# Mutating an antibody Fv against Hfq

The target is the RNA-binding protein Hfq from Pseudomonas syringae pv. tomato: MSKGHSLQDPYLNTLRKEKVGVSIYLVNGIKLQGTIESFDQFVILLKNTVSQMVYKHAISTVVPVRPIRLPSATDADGADAEPGNA

The starting Fv, numbered sequentially along each chain: VH: QVQLVQSGAEVKKPGASVKVSCKASGYTFTSSIIHWVRQAPGQGLEWMGYISMRFNFAEYNQKFKDRVTMTRDTSTSTVYMELSSLRSEDTAVYYCARFDYKHMSLDYWGQGTLVTVSS VL: DVVMTQSPLSLPVTLGQPASISCRSSQSLVYSKGNNILHWFQQRPGQSPRRLIYKASNRASGVPDRFSGSGSGTDFTLKISRVEAEDVGVYYCSQTLQPLATFGGGTKVEIK

In silico complex, binder last:
């Protein structure tokens, strides 16, 4: 997973829309688990028992519990809508 | 230019509540995060919590979570911090500060609001 | 929570001499290779804090080059190469690796 914002947007949006469980590994070794409730260019709102905000700059890896299929760049049905507007 | 302008000083009695405002200008308010930090007289900086304008979502320092509420009004570009059940140790200057995503730090601070809690 | 510990708590200095302030975090603040989410703030008497150094070693706009930051992982240092009268105040380190920000206890710099 890239720490960049633009390369992850279709990936994160698919995870959010399909409500796929994820493990988020932080750069300091902490592991968080939940589903992606919402996100923007800089942060992810992660939901499990409660919601918590996670800075994208603190993320090492996002691992879904199952494989997902990414939409093509020209088919992204929320990629250009989710950054900055969610 | 970015500005955070806070409401004026307040004097409160123990047990009361105070609501401090922080009006933002000079940037896109709805995509920002505002932190609240207080400083008791002669003391250091104590983080209280933040509110995300985009998600209308706040998280608080555990010390304050039962007494603090942070809200926003996007129509006036204003953030509020309300602290209830005031005690004398809540006497402090309360600051709002903006999180700068580019540099990952707090970049602009309000001028501070002195809240005095006394009998 | 990430605990930030500063030393010394009080730092009397002579004008024109160097000053050095230490900050230690309870957890690594590395976010990527060579990058640490540790910041320094200056608070002059009667004023709001102002950002001095961000991401361990980057001077904020308008900050004189006599200020420098260094360190990585858990150990960080702020240096003033030649202290001037306007440098009197309290200096704080802070981390924002996670949204729950924390601050060091502060170091008061005074001219002796």
């Amino acid at each position: 997973m890239s720490k960049g914002h633009s390369l992850q947007d279709p990936y994160l949006n698919t995870l959010r829309k399909e409500k796929v469980g994820v493990s988020i590994y932080l750069v300091n070794g902490i592991k968080l688990q939940g589903t992606i409730e919402s996100f923007d260019q800089f942060v992810i709102l992660l939901k499990n028992t409660v919601s918590q905000m996670v800075y994208k700059h603190a993320i090492s890896t996002v691992v879904p519990v199952r494989p997902i299929r990414l939409p093509s760049a020209t088919d992204a049905d929320g990629a250009d809508a989710e950054p900055g507007n969610a | 230019q970015v500005q955070l302008v806070q409401s004026g000083a307040e004097v409160k009695k123990p047990g009361a509540s105070v609501k401090v405002s922080c009006k933002a200008s000079g940037y896109t308010f709805t995509s920002s995060i505002i932190h609240w930090v207080r400083q008791a007289p002669g003391q250091g900086l104590e983080w209280m919590g933040y509110i995300s304008m985009r998600f209308n979502f706040a998280e608080y320092n555990q010390k304050f979570k039962d007494r603090v509420t942070m809200t926003r009004d996007t129509s006036t570009s204003t953030v509020y911090m309300e602290l209830s059940s005031l005690r004398s140790e809540d006497t402090a200057v309360y600051y709002c500060a903006r999180f700068d995503y580019k540099h990952m730090s707090l970049d602009y601070w309000g001028q501070g609001t002195l809240v005095t809690v006394s009998s | 929570d990430v605990v930030m510990t500063q030393s010394p708590l009080s730092l009397p200095v002579t004008l024109g001499q160097p000053a050095s302030i230490s900050c230690r975090s309870s957890q690594s603040l590395v976010y990527s290779k060579g990058n640490n989410i540790l910041h320094w703030f200056q608070q002059r008497p009667g004023q709001s804090p102002r950002r001095l150094i961000y991401k361990a070693s980057n001077r904020a706009s308008g900050v004189p080059d006599r200020f420098s930051g260094s360190g990585s992982g858990t150990d960080f240092t702020l240096k003033i190469s030649r202290v001037e009268a306007e440098d009197v105040g309290v200096y704080y380190c802070s981390q924002t690796l996670q949204p729950l920000a924390t601050f060091g206890g502060g170091t008061k710099v005074e001219i002796k």

All structures and effects on binding are computed predictions, not measurements.

## 1. VH R54Y + VH Y101M + VL T96H + VL P99Y

Is this mutant predicted to bind Hfq more tightly than the starting design?

Result: No; predicted binding is far weaker. Originally, VH R54 forms a salt bridge with Hfq D40, VH Y101 rests on Hfq F42 and V43, VL T96 makes a backbone hydrogen bond to Hfq H57, and VL P99 meets Hfq Y55. The mutant cannot be placed reliably, and no single mutation can be blamed. The starting design stays.

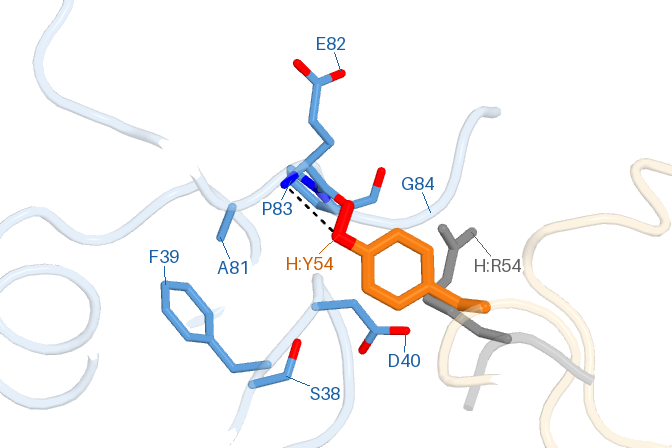
VH R54Y near Hfq S38, F39 and D40, with the old side chain gray, the new one orange and target residues blue. Only one of the repeated predictions is pictured each time, with dashes for its possible hydrogen bonds; a bond that most other predictions lack is treated as absent in the text.

## 2. VH R54S

Which way does VH R54S shift predicted affinity?

Result: Sharply downward, so it is discarded. Short, neutral serine cannot replace arginine's salt bridge with Hfq D40. That loss is a likely cause, though no dependable bound structure emerges to show it.

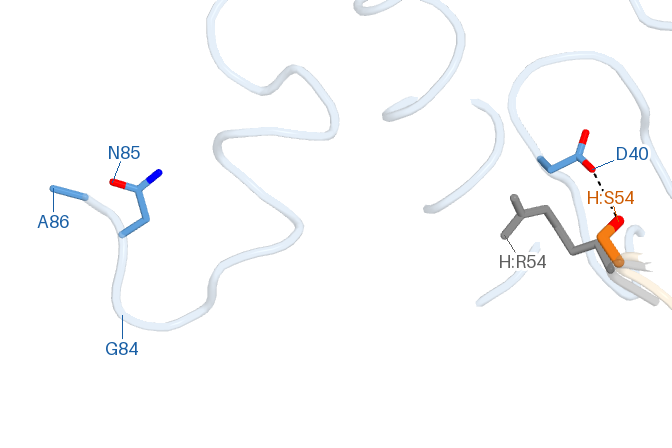
VH R54S near Hfq D40.

## 3. VH F57L

Up, down or flat: how does VH F57L affect modelled binding?

Result: Far down, and phenylalanine stays. Its ring, in CDR-H2, lies against Hfq L45, S51, Q52 and M53. The mutant's placement is uncertain, but since leucine is also hydrophobic, this patch probably needs the ring's size and flat shape.

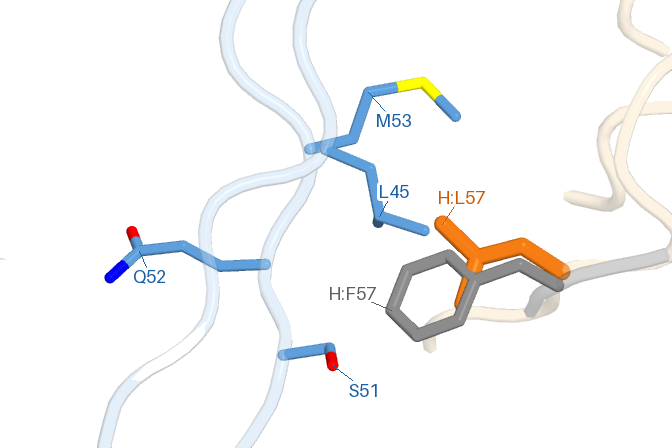
VH F57L, overlaid on the earlier design's pose, with Hfq L45, S51, Q52 and M53.

## 4. VL Y31G + VL Q98A + VL P99L

Is this mutant predicted to strengthen or weaken binding?

Result: Predicted to strengthen it, making this the best design so far. VL Y31G gives up a backbone hydrogen bond to Hfq K3 and packing against Hfq H57, while neighboring VL S32 gains hydrogen bonds to that histidine's backbone. Removing the ring may let CDR-L1 settle closer.

VL A98 only grazes Hfq Y55, VL L99 extends its predecessor's contact from Hfq Y55 to M53 and V54, and VH S52 now meets Hfq M53. This mutant alone cannot show which mutation helps.

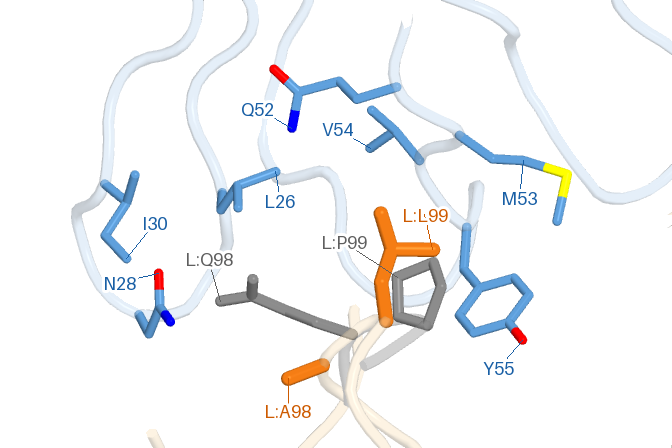
VL P99L and VL Q98A near Hfq N28, M53, V54 and Y55.

## 5. VL L97V

Is VL L97V expected to bind more tightly than the best design so far?

Result: No; predicted binding is weaker, and leucine stays. Leucine at this CDR-L3 position presses against Hfq V27 and A58, whereas valine only brushes them and Hfq H57. The shorter side chain seems to lack the reach.

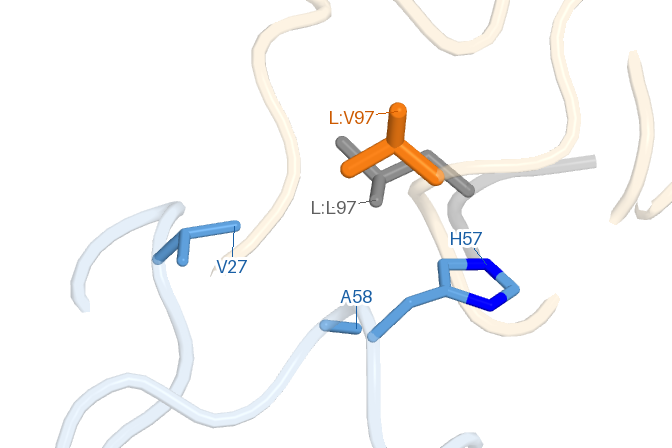
VL L97V beside Hfq V27, H57 and A58.

## 6. VL L99P

In which direction does VL L99P move computed affinity?

Result: Upward, and the restored proline is kept. It holds Hfq M53 and Y55 but lets go of V54. Elsewhere, VL I37 gains packing with Hfq H57 and VH S52 loses it with Hfq M53. Proline's rigidity may shape CDR-L3 favorably, and mutant 4 apparently improves despite its leucine.

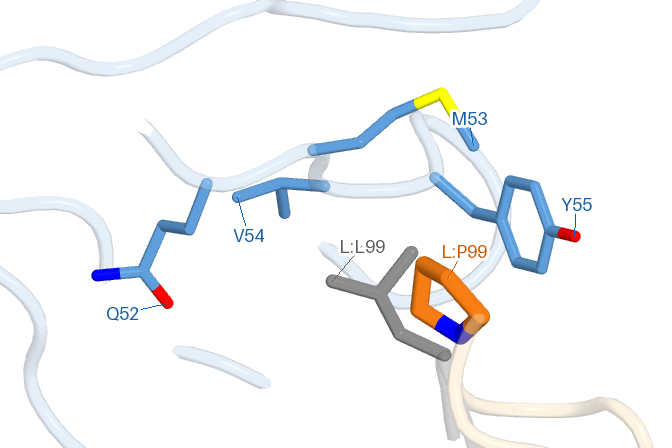
VL L99P beside Hfq Q52, M53, V54 and Y55.

## 7. VH Y50F + VL I37P + VL L97E

Does predicted binding go up, go down or stay flat with these mutations?

Result: Far down, and none is kept. Beforehand, VH Y50 contacts Hfq M53, VL I37 contacts Hfq H57, and VL L97 covers Hfq V27 and A58. Glutamate would bring charge to a nonpolar patch, and proline could distort CDR-L1, but with no reliable complex, neither effect can be separated from the loss of tyrosine's hydroxyl.

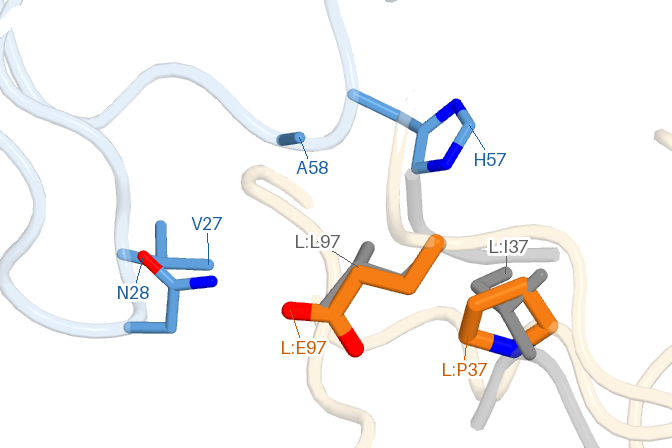
VL L97E and VL I37P with Hfq V27, N28, H57 and A58.

## 8. VH F57W + VL Q27L + VL T96L

Is this combination expected to strengthen or weaken binding?

Result: Expected to weaken it greatly, so it is dropped. Tryptophan may be too bulky where VH F57 fits against Hfq L45 and S51 through M53. VL Q27L removes a side chain that hydrogen-bonds to Hfq N28, and VL T96L enlarges a residue lightly touching Hfq Y55. The mutant has no trustworthy placement, and any of these could contribute.

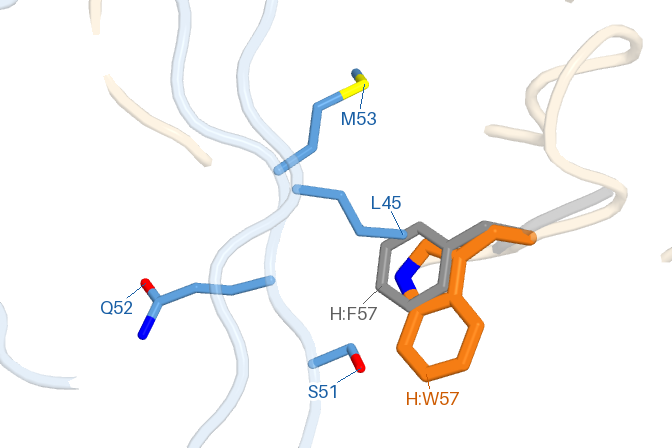
VH F57W, overlaid on the earlier design's pose, with Hfq L45, S51, Q52 and M53.

## 9. VL A98Q

Is VL A98Q modelled to bind more tightly than the best design so far?

Result: No, predicted binding is essentially unchanged, and alanine stays. Glutamine skims Hfq L26, N28, Y55 and A58, where alanine skims only Y55, and VL I37 loses its packing with Hfq H57. This mutant differs from the start only by VL Y31G, which points to that mutation as the source of the gain in mutant 4.

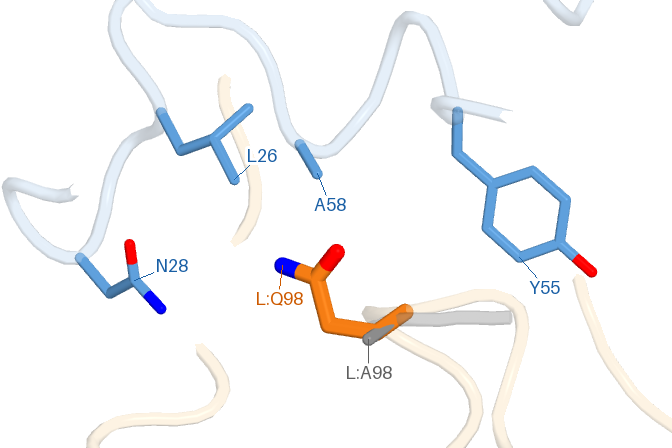
VL A98Q with Hfq L26, N28, Y55 and A58.

## 10. VH M104P + VL S32N

Which way does this pair shift predicted affinity?

Result: Upward, and both carry forward. VL N32 retains serine's packing and backbone-to-backbone hydrogen bond with Hfq H57, and trades the other bond to H57 for bonds to the backbone of Hfq K56 and I59. VH P104 keeps methionine's contact with Hfq H57 but not Y55, and VL I37 loses its packing with Hfq H57. Asparagine's longer amide plausibly suits this exposed backbone, though the credit cannot be divided.

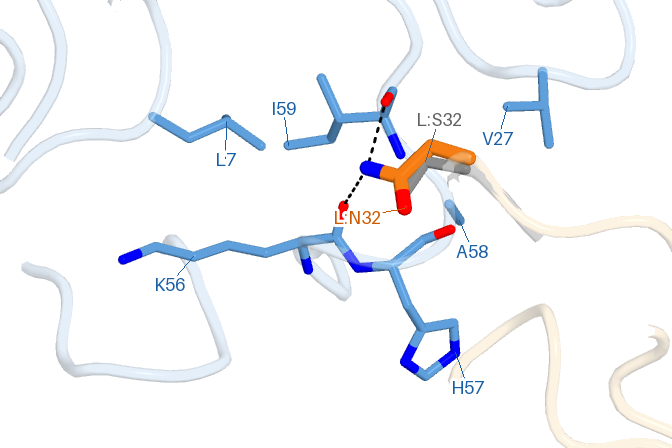
VL S32N with Hfq K56, H57, A58 and I59.

## 11. VL G31F

Up, down or flat: what does VL G31F do to computed binding?

Result: Steeply down, so glycine stays. Glycine scarcely touches Hfq V27 and H57, and the mutant has no dependable bound arrangement. A ring here probably crowds the loop and disturbs the hydrogen bonds of VL N32, consistent with the benefit of removing tyrosine.

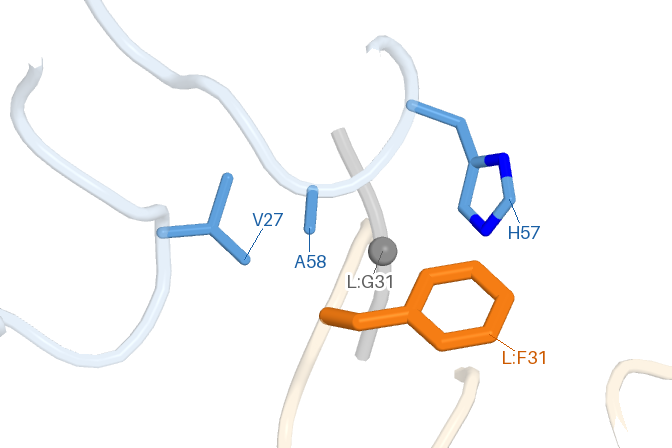
VL G31F near Hfq V27, H57 and A58.

## 12. VH Y50L + VH E59L + VL L97Q

Are these mutations predicted to strengthen or weaken binding?

Result: Predicted to weaken it, and none is retained. VH L50 still meets Hfq M53, but VH L59 loses glutamate's contact with Hfq Q52. VL Q97 keeps the backbone hydrogen bond to Hfq H57 while losing the packing against V27 and A58. That echoes mutant 5, although the VH mutations may also matter.

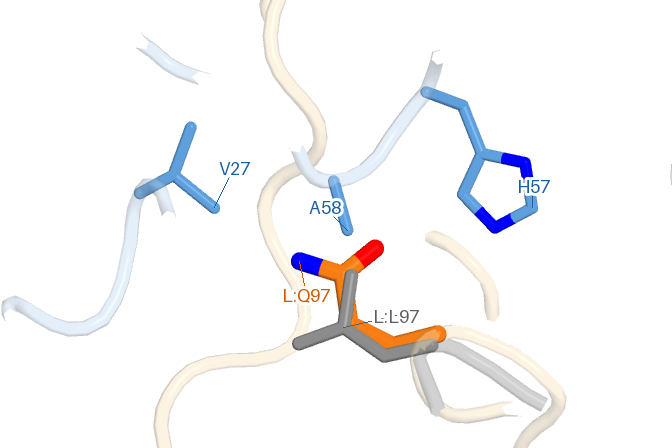
VL L97Q near Hfq V27, H57 and A58.

## 13. VH Y101P + VL G31N + VL A98T + VL A101L

Is this mutant predicted to bind more tightly than the best design so far?

Result: No, modelled binding is about the same, so nothing changes. VH P101 keeps Hfq F42 but loses V43, VL N31 gains packing against Hfq H57, VL T98 still grazes Hfq Y55, and VL L101, like alanine, makes no lasting contact. Elsewhere, VH E59 hydrogen-bonds to the Hfq M53 backbone, VH K102 meets Hfq F42, and VL I37 meets Hfq H57. Gains and losses may cancel.

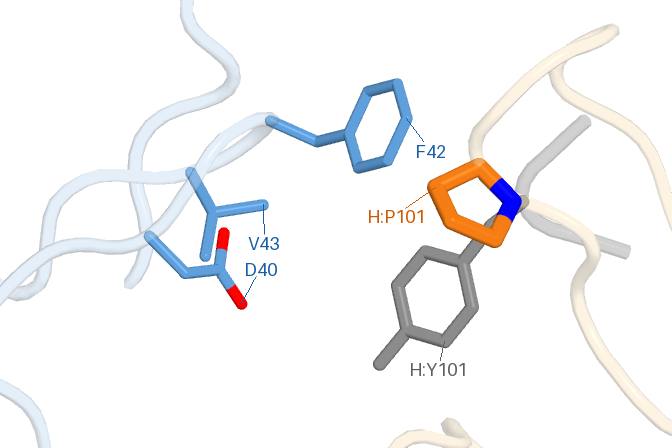
VH Y101P with Hfq D40, F42 and V43.

## 14. VL G31F + VL A101V

In which direction does this pair move expected affinity?

Result: Far downward, and the pair is discarded. VL G31 only brushes Hfq V27 and H57, and VL A101 has no stable target contact. The mutant cannot be positioned with confidence. VL G31F alone causes a large predicted drop, so crowding by its ring is probably explanation enough.

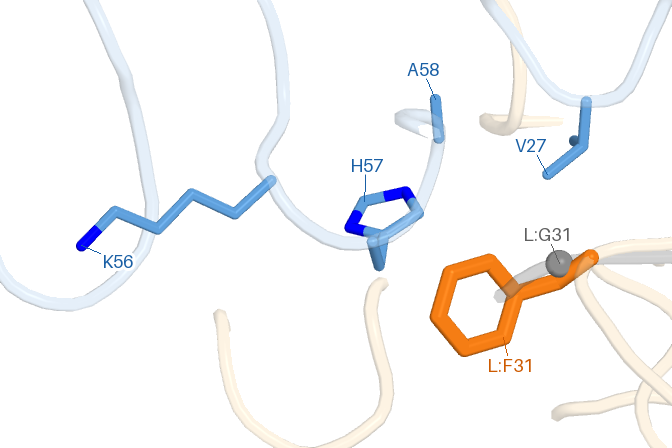
VL G31F with Hfq V27, K56, H57 and A58.

## 15. VH S52N + VH D100N + VL A98L + VL A101V

Up, down or flat: how do these mutations affect predicted binding?

Result: Up, and all are kept. VH N52 rests against Hfq M53, which serine only grazes. VL L98 adds light touches on Hfq L26, N28 and A58 to alanine's on Y55. VH position 100 and VL position 101 make no lasting target contact before or after, so contacts cannot explain any part they play. Fuller packing around Hfq M53 may help, but no mutation is tested alone.

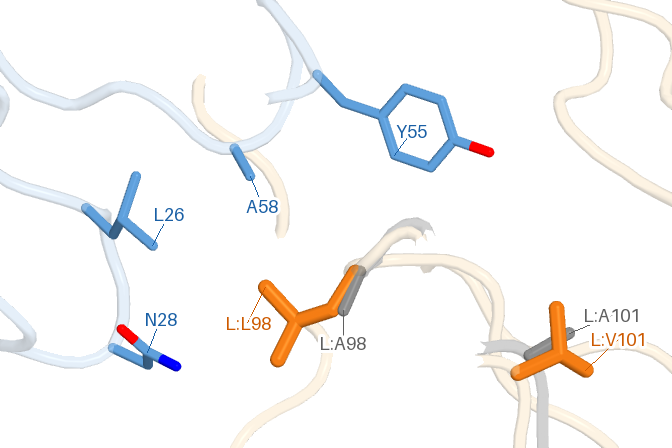
VL A98L and VL A101V with Hfq L26, N28, Y55 and A58.

## What Hfq wants from a binder

Mutant 15 is the best design overall, with a confidently modelled interface and far better predicted binding than the start. It carries VH S52N + D100N + M104P and VL Y31G + S32N + Q98L + A101V.

Its sequence: VH: QVQLVQSGAEVKKPGASVKVSCKASGYTFTSSIIHWVRQAPGQGLEWMGYINMRFNFAEYNQKFKDRVTMTRDTSTSTVYMELSSLRSEDTAVYYCARFNYKHPSLDYWGQGTLVTVSS VL: DVVMTQSPLSLPVTLGQPASISCRSSQSLVGNKGNNILHWFQQRPGQSPRRLIYKASNRASGVPDRFSGSGSGTDFTLKISRVEAEDVGVYYCSQTLLPLVTFGGGTKVEIK

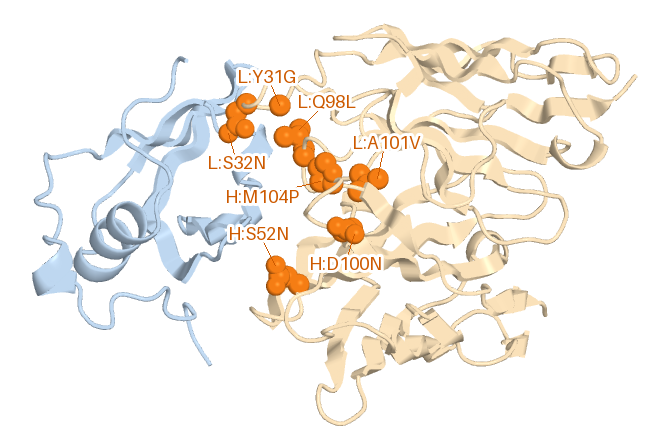
The final complex, with Hfq pale blue, the binder pale orange and side chains that differ from the start as orange spheres.

In VH, the predictions favor arginine at 54 to pair with Hfq D40, and phenylalanine at 57 against Hfq L45 and S51 through M53. VH I33, Y50 and N52 surround Hfq M53. Further rings cover nearby surface: VH F55 on Hfq S38 through D40 and V43, VH F99 on Hfq Y55, and VH Y101 on Hfq F42 and V43. VH P104 meets Hfq H57. These supporting positions are not tested individually.

In VL, the predictions favor glycine at 31, with asparagine tolerated in one combination, beside an asparagine at 32 that bonds to the backbone of Hfq K56, H57 and I59. They also favor leucine at VL 97 to reach Hfq V27 and A58, and proline at VL 99 against Hfq M53 and Y55. VL Q27 hydrogen-bonds to Hfq N28, and the backbones of VL T96 and L97 bond to Hfq H57, while VL 98 accepts varied side chains.

The predictions argue against removing the charge at VH 54, replacing the ring at VH 57, putting an aromatic side chain at VL 31, or making VL 97 shorter or polar.